# A nanobody against a DUF7716 domain protein

The target is a DUF7716 domain-containing protein from Actinomycetes, possibly just one domain of it: MLNTGQAGNTTLADIVTLALGLDTGSDEVRDGFPCIYSRLDPETLEGTLECMLERYPVVVDDREVYPEPVVEGGHGLIYYGQQFIDVIDAARSQLDGESVEPFIQALNHYRDNDDFMDF

The starting binder is a 118-residue nanobody: QVQLQESGGGLVQAGGSLRLSCAASGSRFRIRKMGWYRQAPGKEREFVAAIFRKGKTDYADSVKGRFTISRDNAKNTVYLQMNSLKPEDTAVYYCAVYLLPGSDVPYWGQGTQVTVSS

Modelled complex:
């Protein structure tokens, strides 16, 4: 079960590991995965990034409005849940292992290029 | 929150050049993607060009080779150098900025008119 608004720290590596335990090719997982937020805005994502999982923003007057815990904590959006799952799924189809680092590379590639990484 | 200041539009003869600028302010987070769209009277807004924070660019086929997009990350400013302008380039040009490249809801500028006379 995915946690939102978790009181303790959740790292990006932990979220990747959680996603690898799911059927990332299914619409149910893709459509149900929460967005990833953080108080930090690094140039390059690392597995140690402290994150918060929360529901999708709602669109009000052509603007995204973040969930109240995200706003109150000063968090910004790091990844939409569907895109996160799509990146994991695309990378997963090319890899034989469950090491987190190649998936972090794929996530950075997507943020920088708006396309999936080839391994 | 994010505020956009566009400039550089105007009237130019076919074959001429213009340079558009759009400066973004008020963002607490890095702007990952910036771009330009245009809308001619009676037509839908169409993609022109986009640039990612680390320099990847995309262009519509109709402008490729004639337009160049660039950005200055220190100034949060995106530029569109438009060369070899044609009358069909006449439109209102809109700056669009995205905090993440996958967002469908950019911050839009107010638009700047570009008119290319024959």
């Amino acid at each position: 079960m995915l946690n939102t608004g978790q009181a303790g720290n959740t790292t990006l590596a932990d979220i990747v590991t959680l996603a690898l335990g799911l059927d990332t090719g299914s619409d149910e997982v893709r459509d149900g995965f929460p967005c990833i937020y953080s108080r930090l805005d690094p140039e390059t994502l690392e597995g140690t990034l402290e994150c918060m999982l929360e529901r999708y923003p709602v669109v009000v007057d052509d603007r995204e409005v973040y969930p109240e815990p995200v706003v109150e904590g000063g968090h910004g959006l790091i990844y939409y849940g569907q895109q996160f799952i799509d990146v994991i799924d695309a990378a997963r189809s090319q890899l034989d292992g469950e090491s987190v680092e190649p998936f972090i590379q794929a996530l950075n590639h997507y943020r920088d290029n708006d396309d999936f990484m080839d391994f | 929150q994010v505020q956009l200041q566009e400039s550089g539009g105007g009237l130019v003869q076919a074959g001429g050049s213009l340079r558009l600028s759009c400066a973004a302010s008020g963002s607490r987070f890095r702007i990952r993607k910036m771009g330009w769209y245009r809308q001619a009277p009676g037509k839908e807004r169409e993609f022109v060009a986009a640039i990612f924070r680390k320099g990847k660019t995309d262009y519509a086929d109709s402008v490729k080779g004639r337009f160049t997009i660039s950005r200055d990350n220190a100034k949060n400013t995106v530029y569109l150098q438009m060369n070899s302008l044609k009358p069909e380039d006449t439109a209102v040009y809109y700056c669009a900025v995205y905090l993440l490249p996958g967002s469908d809801v950019p911050y839009w500028g107010q638009g700047t008119q570009v008119t290319v006379s024959s």

Numbering runs sequentially along each chain, without an antibody scheme. The site is rich in acidic residues. The binder's CDR1 meets target Asp41 and Glu43, and CDR2 meets the stretch from Asp112 to Asp115. CDR3 crosses a hydrophobic patch of target Leu77, Ile78 and Tyr80 and extends to Asp62 and Arg63.

All structures and binding outcomes here are computed, and no affinity has been measured. Each mutant is built on the best design so far and compared with it.

## CDR2, CDR3 and the target's 110–115 stretch

The first mutant combines Pro101→Asn, Gly102→Asp and Val105→Leu in CDR3, and is predicted to be neutral. Asn101 hydrogen-bonds to the backbone of target Arg111, where proline only packed. Asp102 gives up glycine's backbone bond to target Gln83 for packing and a hydrogen bond to Tyr110, while the longer Leu105 reaches target Val59 and Arg63. These gains may be offset by Asp102 lying near the like-charged target Asp114, and by losses elsewhere, including binder Lys33's salt bridge to Asp114. The starting design stays.

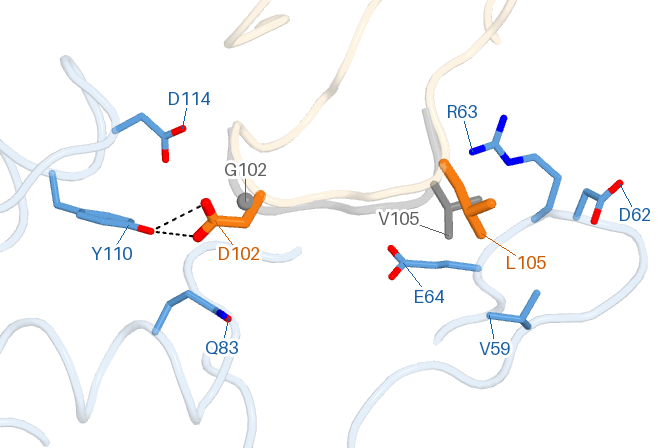
Val105→Leu and Gly102→Asp, with old side chains in gray, new ones in orange and target residues, including Val59, Arg63 and Tyr110, in blue. The close-ups each come from a single predicted structure, whose polar contacts are dashed; a bond that most other predictions lack is treated as absent in the text.

With Arg53→His and Pro101→Asn, predicted binding is much weaker. The mutant has no reliable docked position, so its contacts cannot be read. Asn101 was tolerated in the previous combination, which casts suspicion on CDR2 position 53: a short, mostly neutral histidine is a poor substitute in arginine's salt bridge to target Glu43.

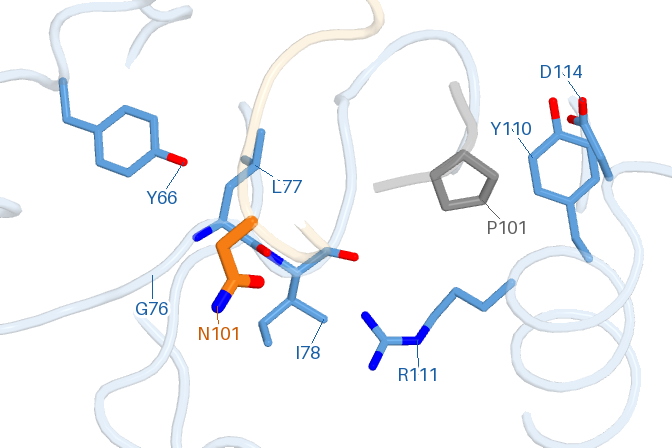
Pro101→Asn laid onto the earlier design's pose, near target Tyr110, Arg111 and Asp114.

Phe52→Val, Lys54→Ser and Gly102→Asp together are predicted to improve binding. Val52 keeps only the target Asn113 contact from phenylalanine's broader footprint. Ser54 trades lysine's salt bridge with target Asp112 for hydrogen bonds to that residue's backbone and to Asn113, so smaller side chains may let CDR2 settle closer. Asp102 packs against target Tyr80 and Gln83, and binder Phe29 gains contact with target Leu40 and Ile78. All three substitutions are carried forward.

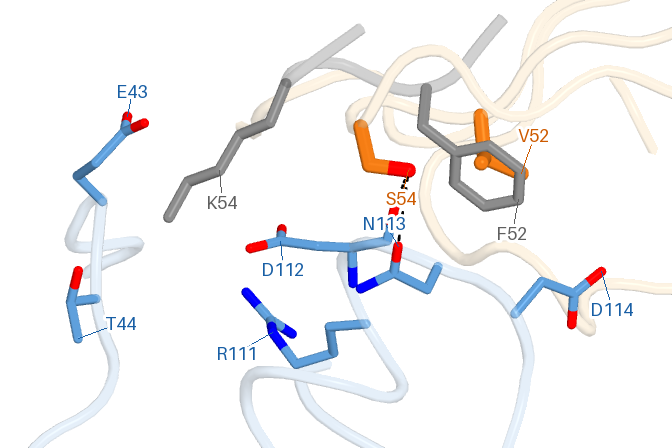
Phe52→Val and Lys54→Ser beside target Asp112, Asn113 and Asp114.

## CDR1 and the two ends of the site

The pair Phe29→Asn and Pro101→Thr is predicted to be strongly deleterious. The model cannot place this mutant with confidence. In the parent, CDR1's Phe29 lies against target Leu40, Asp41, Gly76 and Ile78, a surface that a small polar amide would probably cover poorly. Losing proline's packing on target Arg111 and Asp114 could also contribute.

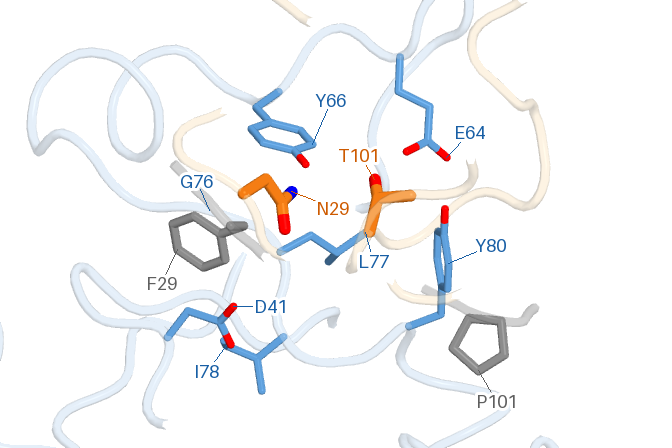
Phe29→Asn and Pro101→Thr laid onto the earlier pose, with target Asp41, Gly76, Ile78 and Tyr80.

A mutant carrying Phe29→Thr and Arg32→Asp is far less likely to bind, by the model. Again no dependable complex emerges. Besides removing the ring, it reverses the charge of a CDR1 residue that formed salt bridges with target Asp41 and Asp112. Repulsion from those carboxylates plausibly outweighs any relief near target Arg111.

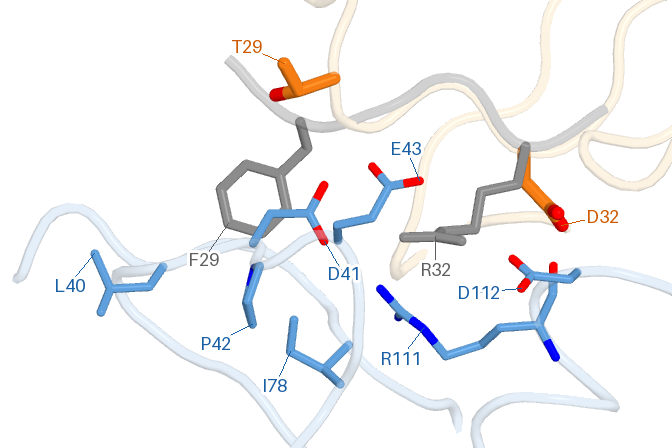
Phe29→Thr and Arg32→Asp laid onto the earlier pose, near target Asp41, Ile78 and Asp112.

Asp102→Gly with Tyr107→Trp is predicted to boost binding. Glycine restores the backbone hydrogen bond to target Gln83. At the end of CDR3, Tyr107 had no persistent contact in the parent, whereas the larger indole rests against target Arg63, a common pairing for an aromatic ring. Binder Val105 also shifts from target Asp62 to Arg63 and Glu64. Either substitution could be responsible, and both enter the best design so far.

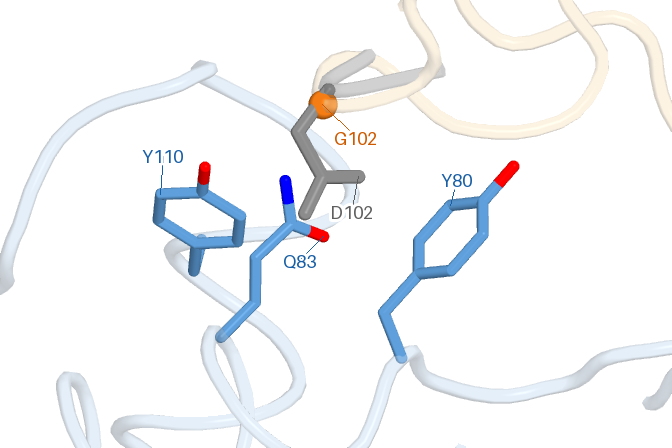
Asp102→Gly beside target Tyr80, Gln83 and Tyr110.

Combining Phe29→Trp, Arg30→Asn, Val52→Ile and Ser54→Ile is predicted to impair binding severely. Trp29 touches more of the target than phenylalanine did, and Ile52 keeps the contact with target Asn113. However, Asn30 cannot form arginine's salt bridges to target Asp41 and Glu43, and Ile54 loses serine's hydrogen bonds to target Asp112 and Asn113. The extra packing seems a poor exchange for these polar interactions.

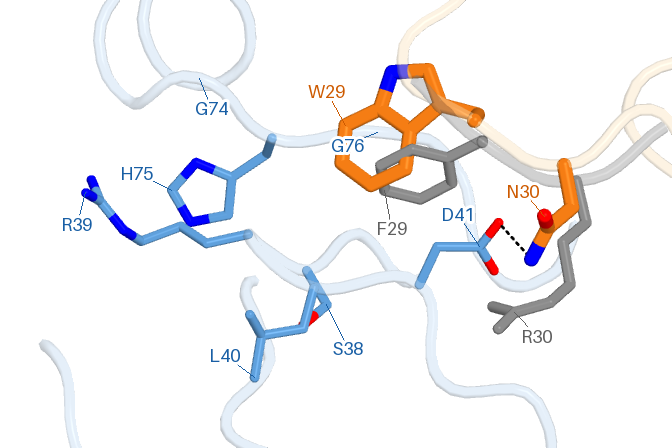
Phe29→Trp and Arg30→Asn against target Arg39, Leu40, Asp41 and His75.

Predicted binding is also much weaker with Arg28→Gln, Ser54→Tyr and Val105→Trp. CDR1's Arg28 had hydrogen-bonded to the backbone of target Arg39 and Gly74, and glutamine finds no lasting partner. Tyr54 merely packs on target Asp112, without serine's hydrogen bonds. Trp105 reaches target Val59 and Asp62 but leaves Arg63. Each CDR gives something up, so the cost cannot be assigned to one.

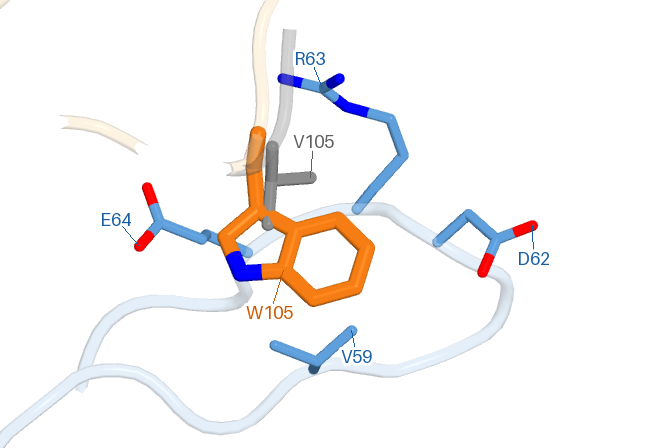
Val105→Trp among target Val59, Asp62, Arg63 and Glu64.

The set Val52→Ala, Asp104→Arg, Pro106→Ala and Trp107→Tyr is predicted to diminish binding sharply. Ala52 still touches target Asn113, and Arg104 makes new salt bridges to target Asp62 and Glu64. But target Arg63 loses its backbone hydrogen bond with binder position 106 and its packing with positions 105 and 107. Holding that arginine may matter more than adding charge pairs beside it.

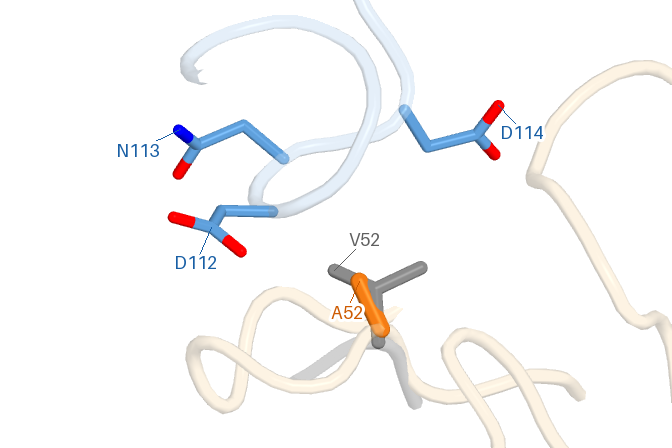
Val52→Ala near target Asp112, Asn113 and Asp114.

## CDR3 between target Arg63 and Tyr110

Arg53→His and Pro101→Asn, now on the updated background, are predicted to be highly deleterious. This time there are contacts to inspect. His53 packs on target Asp112, and the salt bridge to Glu43 is gone. Asn101 bonds to the backbone of target Tyr110 and Arg111, while binder Val105 loses target Arg63 and Glu64. The missing salt bridge is a reasonable explanation, though it is not tested alone.

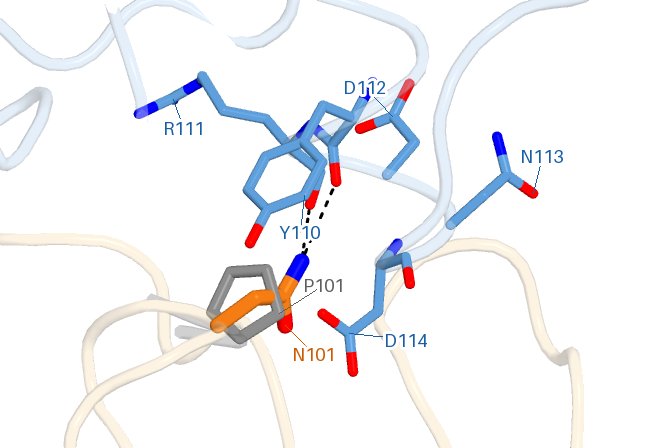
Pro101→Asn beside target Tyr110, Arg111 and Asp114.

With Pro101→Asn, Gly102→Asp, Asp104→Pro and Val105→Leu, the nanobody is more likely to bind, by the model. Asn101 hydrogen-bonds to the backbone of target Tyr110 and Arg111, where proline has no donor to offer. Asp102 bonds to target Tyr110 and packs on Tyr80 and Gln83, despite the nearby Asp114. Leu105 spans target Val59, Asp62 and Arg63. Pro104 packs on target Glu64, replacing an aspartate that had no stable contact.

The first mutant had three of these substitutions and was predicted to be neutral. Pro104 may make the difference by stiffening the loop and removing a negative charge near target acids, but the background has changed too. All four are kept.

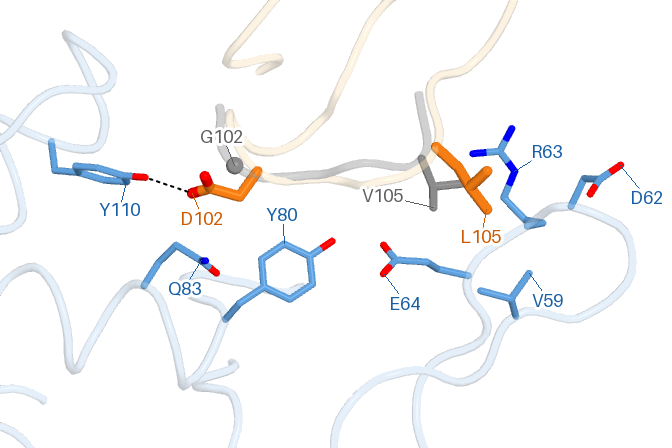
Val105→Leu and Gly102→Asp, with target Val59, Arg63, Tyr80 and Tyr110.

## The hydrophobic patch and its polar rim

Phe29→Tyr, Arg53→Phe and Leu100→Ile are predicted to impair binding greatly. Tyr29 adds hydrogen bonds to the backbone of target Ser38, Arg39 and Gly76, but loses packing on Leu40. Ile100 retains leucine's contacts with target Leu77, Ile78 and Tyr80. Phe53, like histidine before it, leans on target Asp112 and forfeits the Glu43 salt bridge, strengthening the case for arginine here.

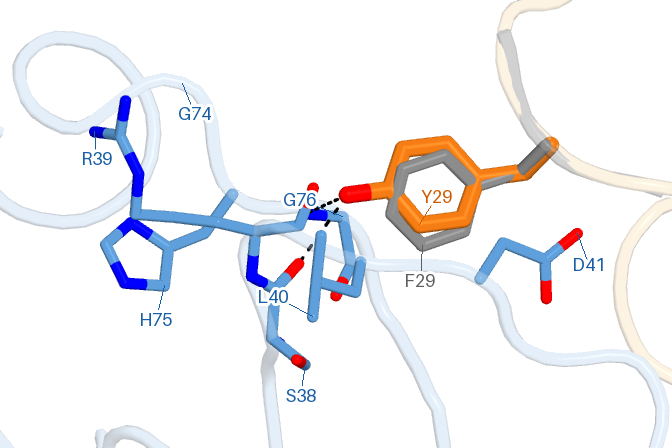
Phe29→Tyr near target Ser38, Arg39, Leu40 and Gly76.

For Phe29→Met, Arg30→Leu and Asn101→Phe, predicted binding is far weaker. Met29 no longer reaches target Leu40 or Ile78. Leu30 still packs on target Asp41 and Glu43 but cannot pair with their charges, and Phe101 covers target Tyr110 and Arg111 without bonding to their backbone. Hydrophobic side chains at 30 and 101 probably leave those polar groups unsatisfied.

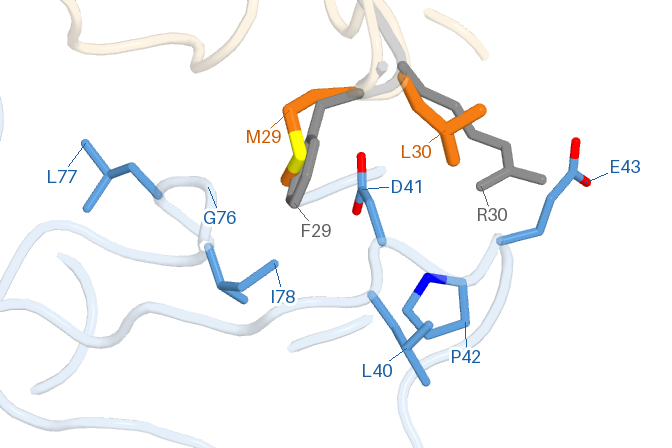
Phe29→Met and Arg30→Leu with target Leu40, Asp41, Glu43 and Ile78.

The combination of Ser54→Asp, Pro104→Phe and Leu105→Phe is predicted to be very deleterious. No trustworthy binding mode is found. Asp54 would bring a negative charge to target Asp112, where serine hydrogen-bonded. The two rings may also crowd the target surface from Val59 to Glu64, which proline and leucine fitted.

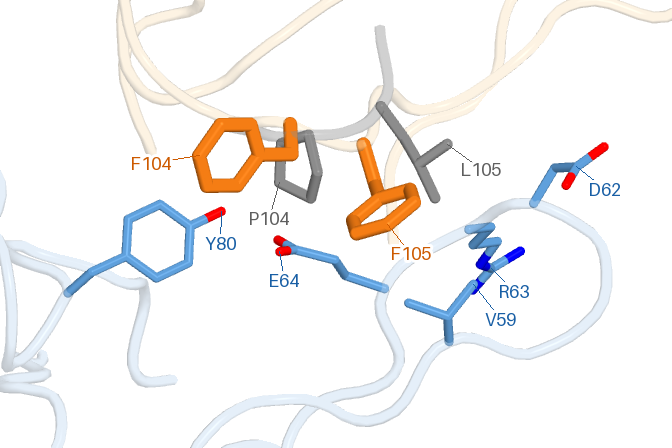
Leu105→Phe and Pro104→Phe near target Val59, Asp62, Arg63 and Glu64.

Phe29→Tyr, Val52→Tyr and Asn101→Asp make binding much less likely, by the model. Its placement is too uncertain to yield contacts. Aspartate lacks the amide that lets Asn101 donate hydrogen bonds to the target backbone, and it would sit near target Asp114. Tyr52 also restores bulk beside target Asn113, which may hinder CDR2's approach.

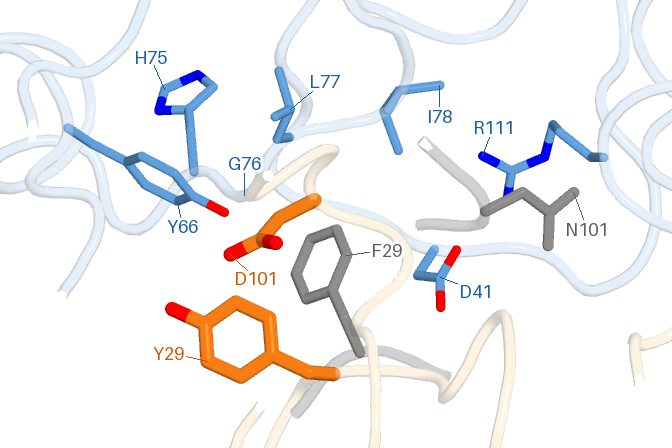
Phe29→Tyr and Asn101→Asp laid onto the earlier pose, with target Asp41, Gly76, Ile78 and Arg111.

Arg30→Gly, Ser54→Gly, Leu99→Val and Asp102→Asn are predicted to diminish binding substantially. The glycines keep backbone hydrogen bonds to target Asp41 and Asp112, respectively, but lose everything their side chains supplied. Asn102 retains only packing on target Gln83, and binder position 99 just grazes target Tyr66 either way. Backbone bonds alone appear unable to make up for the lost side chains.

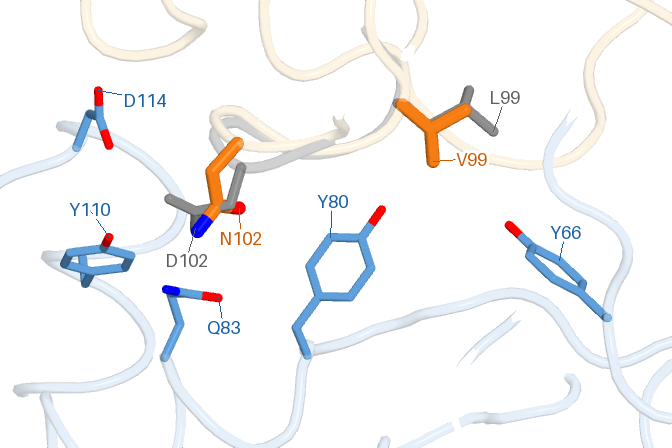
Asp102→Asn and Leu99→Val with target Tyr66, Tyr80, Gln83 and Tyr110.

Predicted binding falls steeply with Phe29→Tyr, Ser54→Asp, Leu100→Lys and Pro104→Gly. The model gives no credible complex. Lys100 would put a charge on the hydrophobic patch of target Leu77, Ile78 and Tyr80. Asp54 would again face target Asp112, and Gly104 would loosen CDR3, so there are several possible causes.

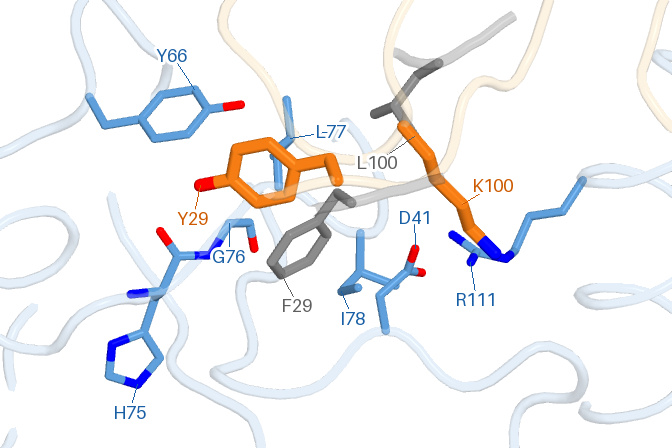
Leu100→Lys and Phe29→Tyr laid onto the earlier pose, near target Gly76, Leu77 and Ile78.

The milder-looking Phe29→Tyr, Leu100→Val and Pro106→Ser are likewise predicted to be strongly deleterious. With the docking unresolved, contacts offer no explanation. Valine may be too short to cover the target's hydrophobic patch, and serine may relax the backbone that bonds to target Arg63.

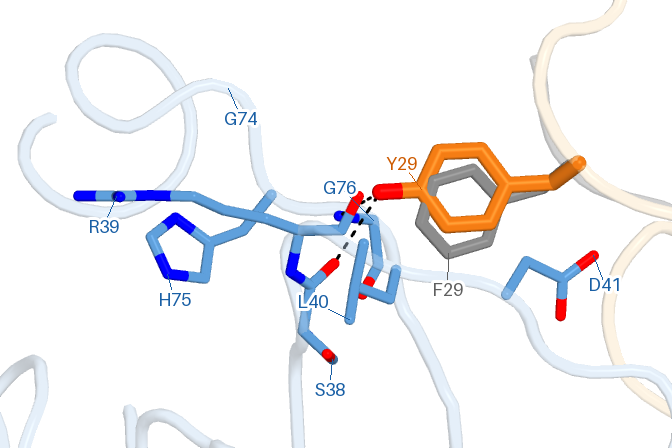
Phe29→Tyr beside target Arg39, Leu40, Asp41 and Gly76.

Arg53→Asn, Leu100→Val, Asn101→Thr and Asp102→Asn are predicted to impair binding heavily. Asn53 swaps the salt bridge to target Glu43 for a hydrogen bond to Asp112. Val100 loses target Ile78, as does binder Phe29, and binder Arg30 loses its salt bridge to target Asp41. Thr101 and Asn102 find hydrogen bonds, including to target Arg111 and Tyr110, respectively, but apparently these do not compensate.

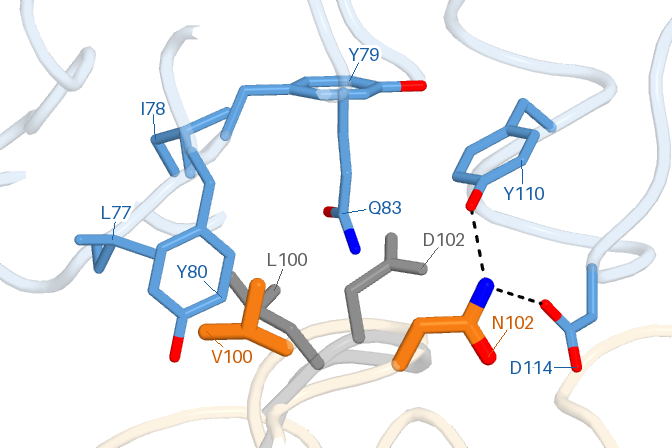
Asp102→Asn and Leu100→Val with target Leu77, Ile78, Tyr80 and Tyr110.

## The whole interface

The best design overall carries Phe52→Val, Lys54→Ser, Pro101→Asn, Gly102→Asp, Asp104→Pro, Val105→Leu and Tyr107→Trp. Its predicted binding is much stronger than the starting design's, and its interface is modelled with confidence.

Its sequence is: QVQLQESGGGLVQAGGSLRLSCAASGSRFRIRKMGWYRQAPGKEREFVAAIVRSGKTDYADSVKGRFTISRDNAKNTVYLQMNSLKPEDTAVYYCAVYLLNDSPLPWWGQGTQVTVSS

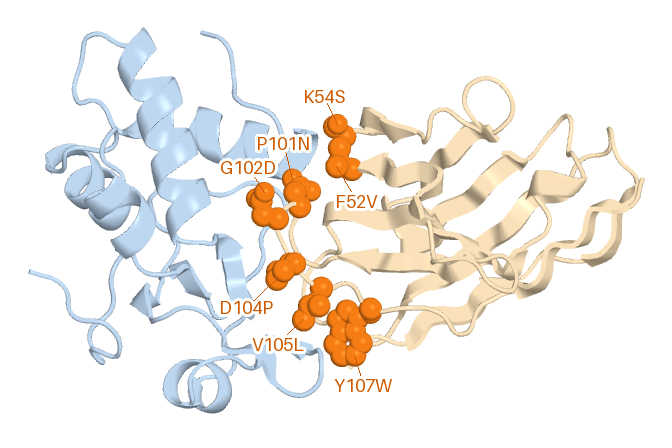
The final complex, with the target in pale blue, the binder in pale orange and side chains that differ from the start as orange spheres.

Because substitutions always came in groups, individual preferences remain inferences. The predictions favor binder arginines at 30, 32 and 53, facing target Asp41, Glu43 and Asp112, and at 28, bonding to the target backbone. They favor Phe29 and Leu100 on the hydrophobic surface around target Ile78. Every mutant that replaces one of these residues has much weaker predicted binding.

Along the target's 110–115 stretch, the model prefers a compact Val52, hydrogen-bonding Ser54 and Asn101, and a retained Lys56 paired with target Asp115. Binder position 102 accepts glycine or aspartate, depending on context. Around target Arg63 and Glu64, the favored arrangement is Pro104, Leu105, Pro106 and Trp107.

The predictions argue against acids at binder positions 32, 54 and 101, bulk at 54, and a shorter or charged residue at 100. Above all, they discourage trading the salt bridges and hydrogen bonds at this acidic site for extra hydrophobic contact.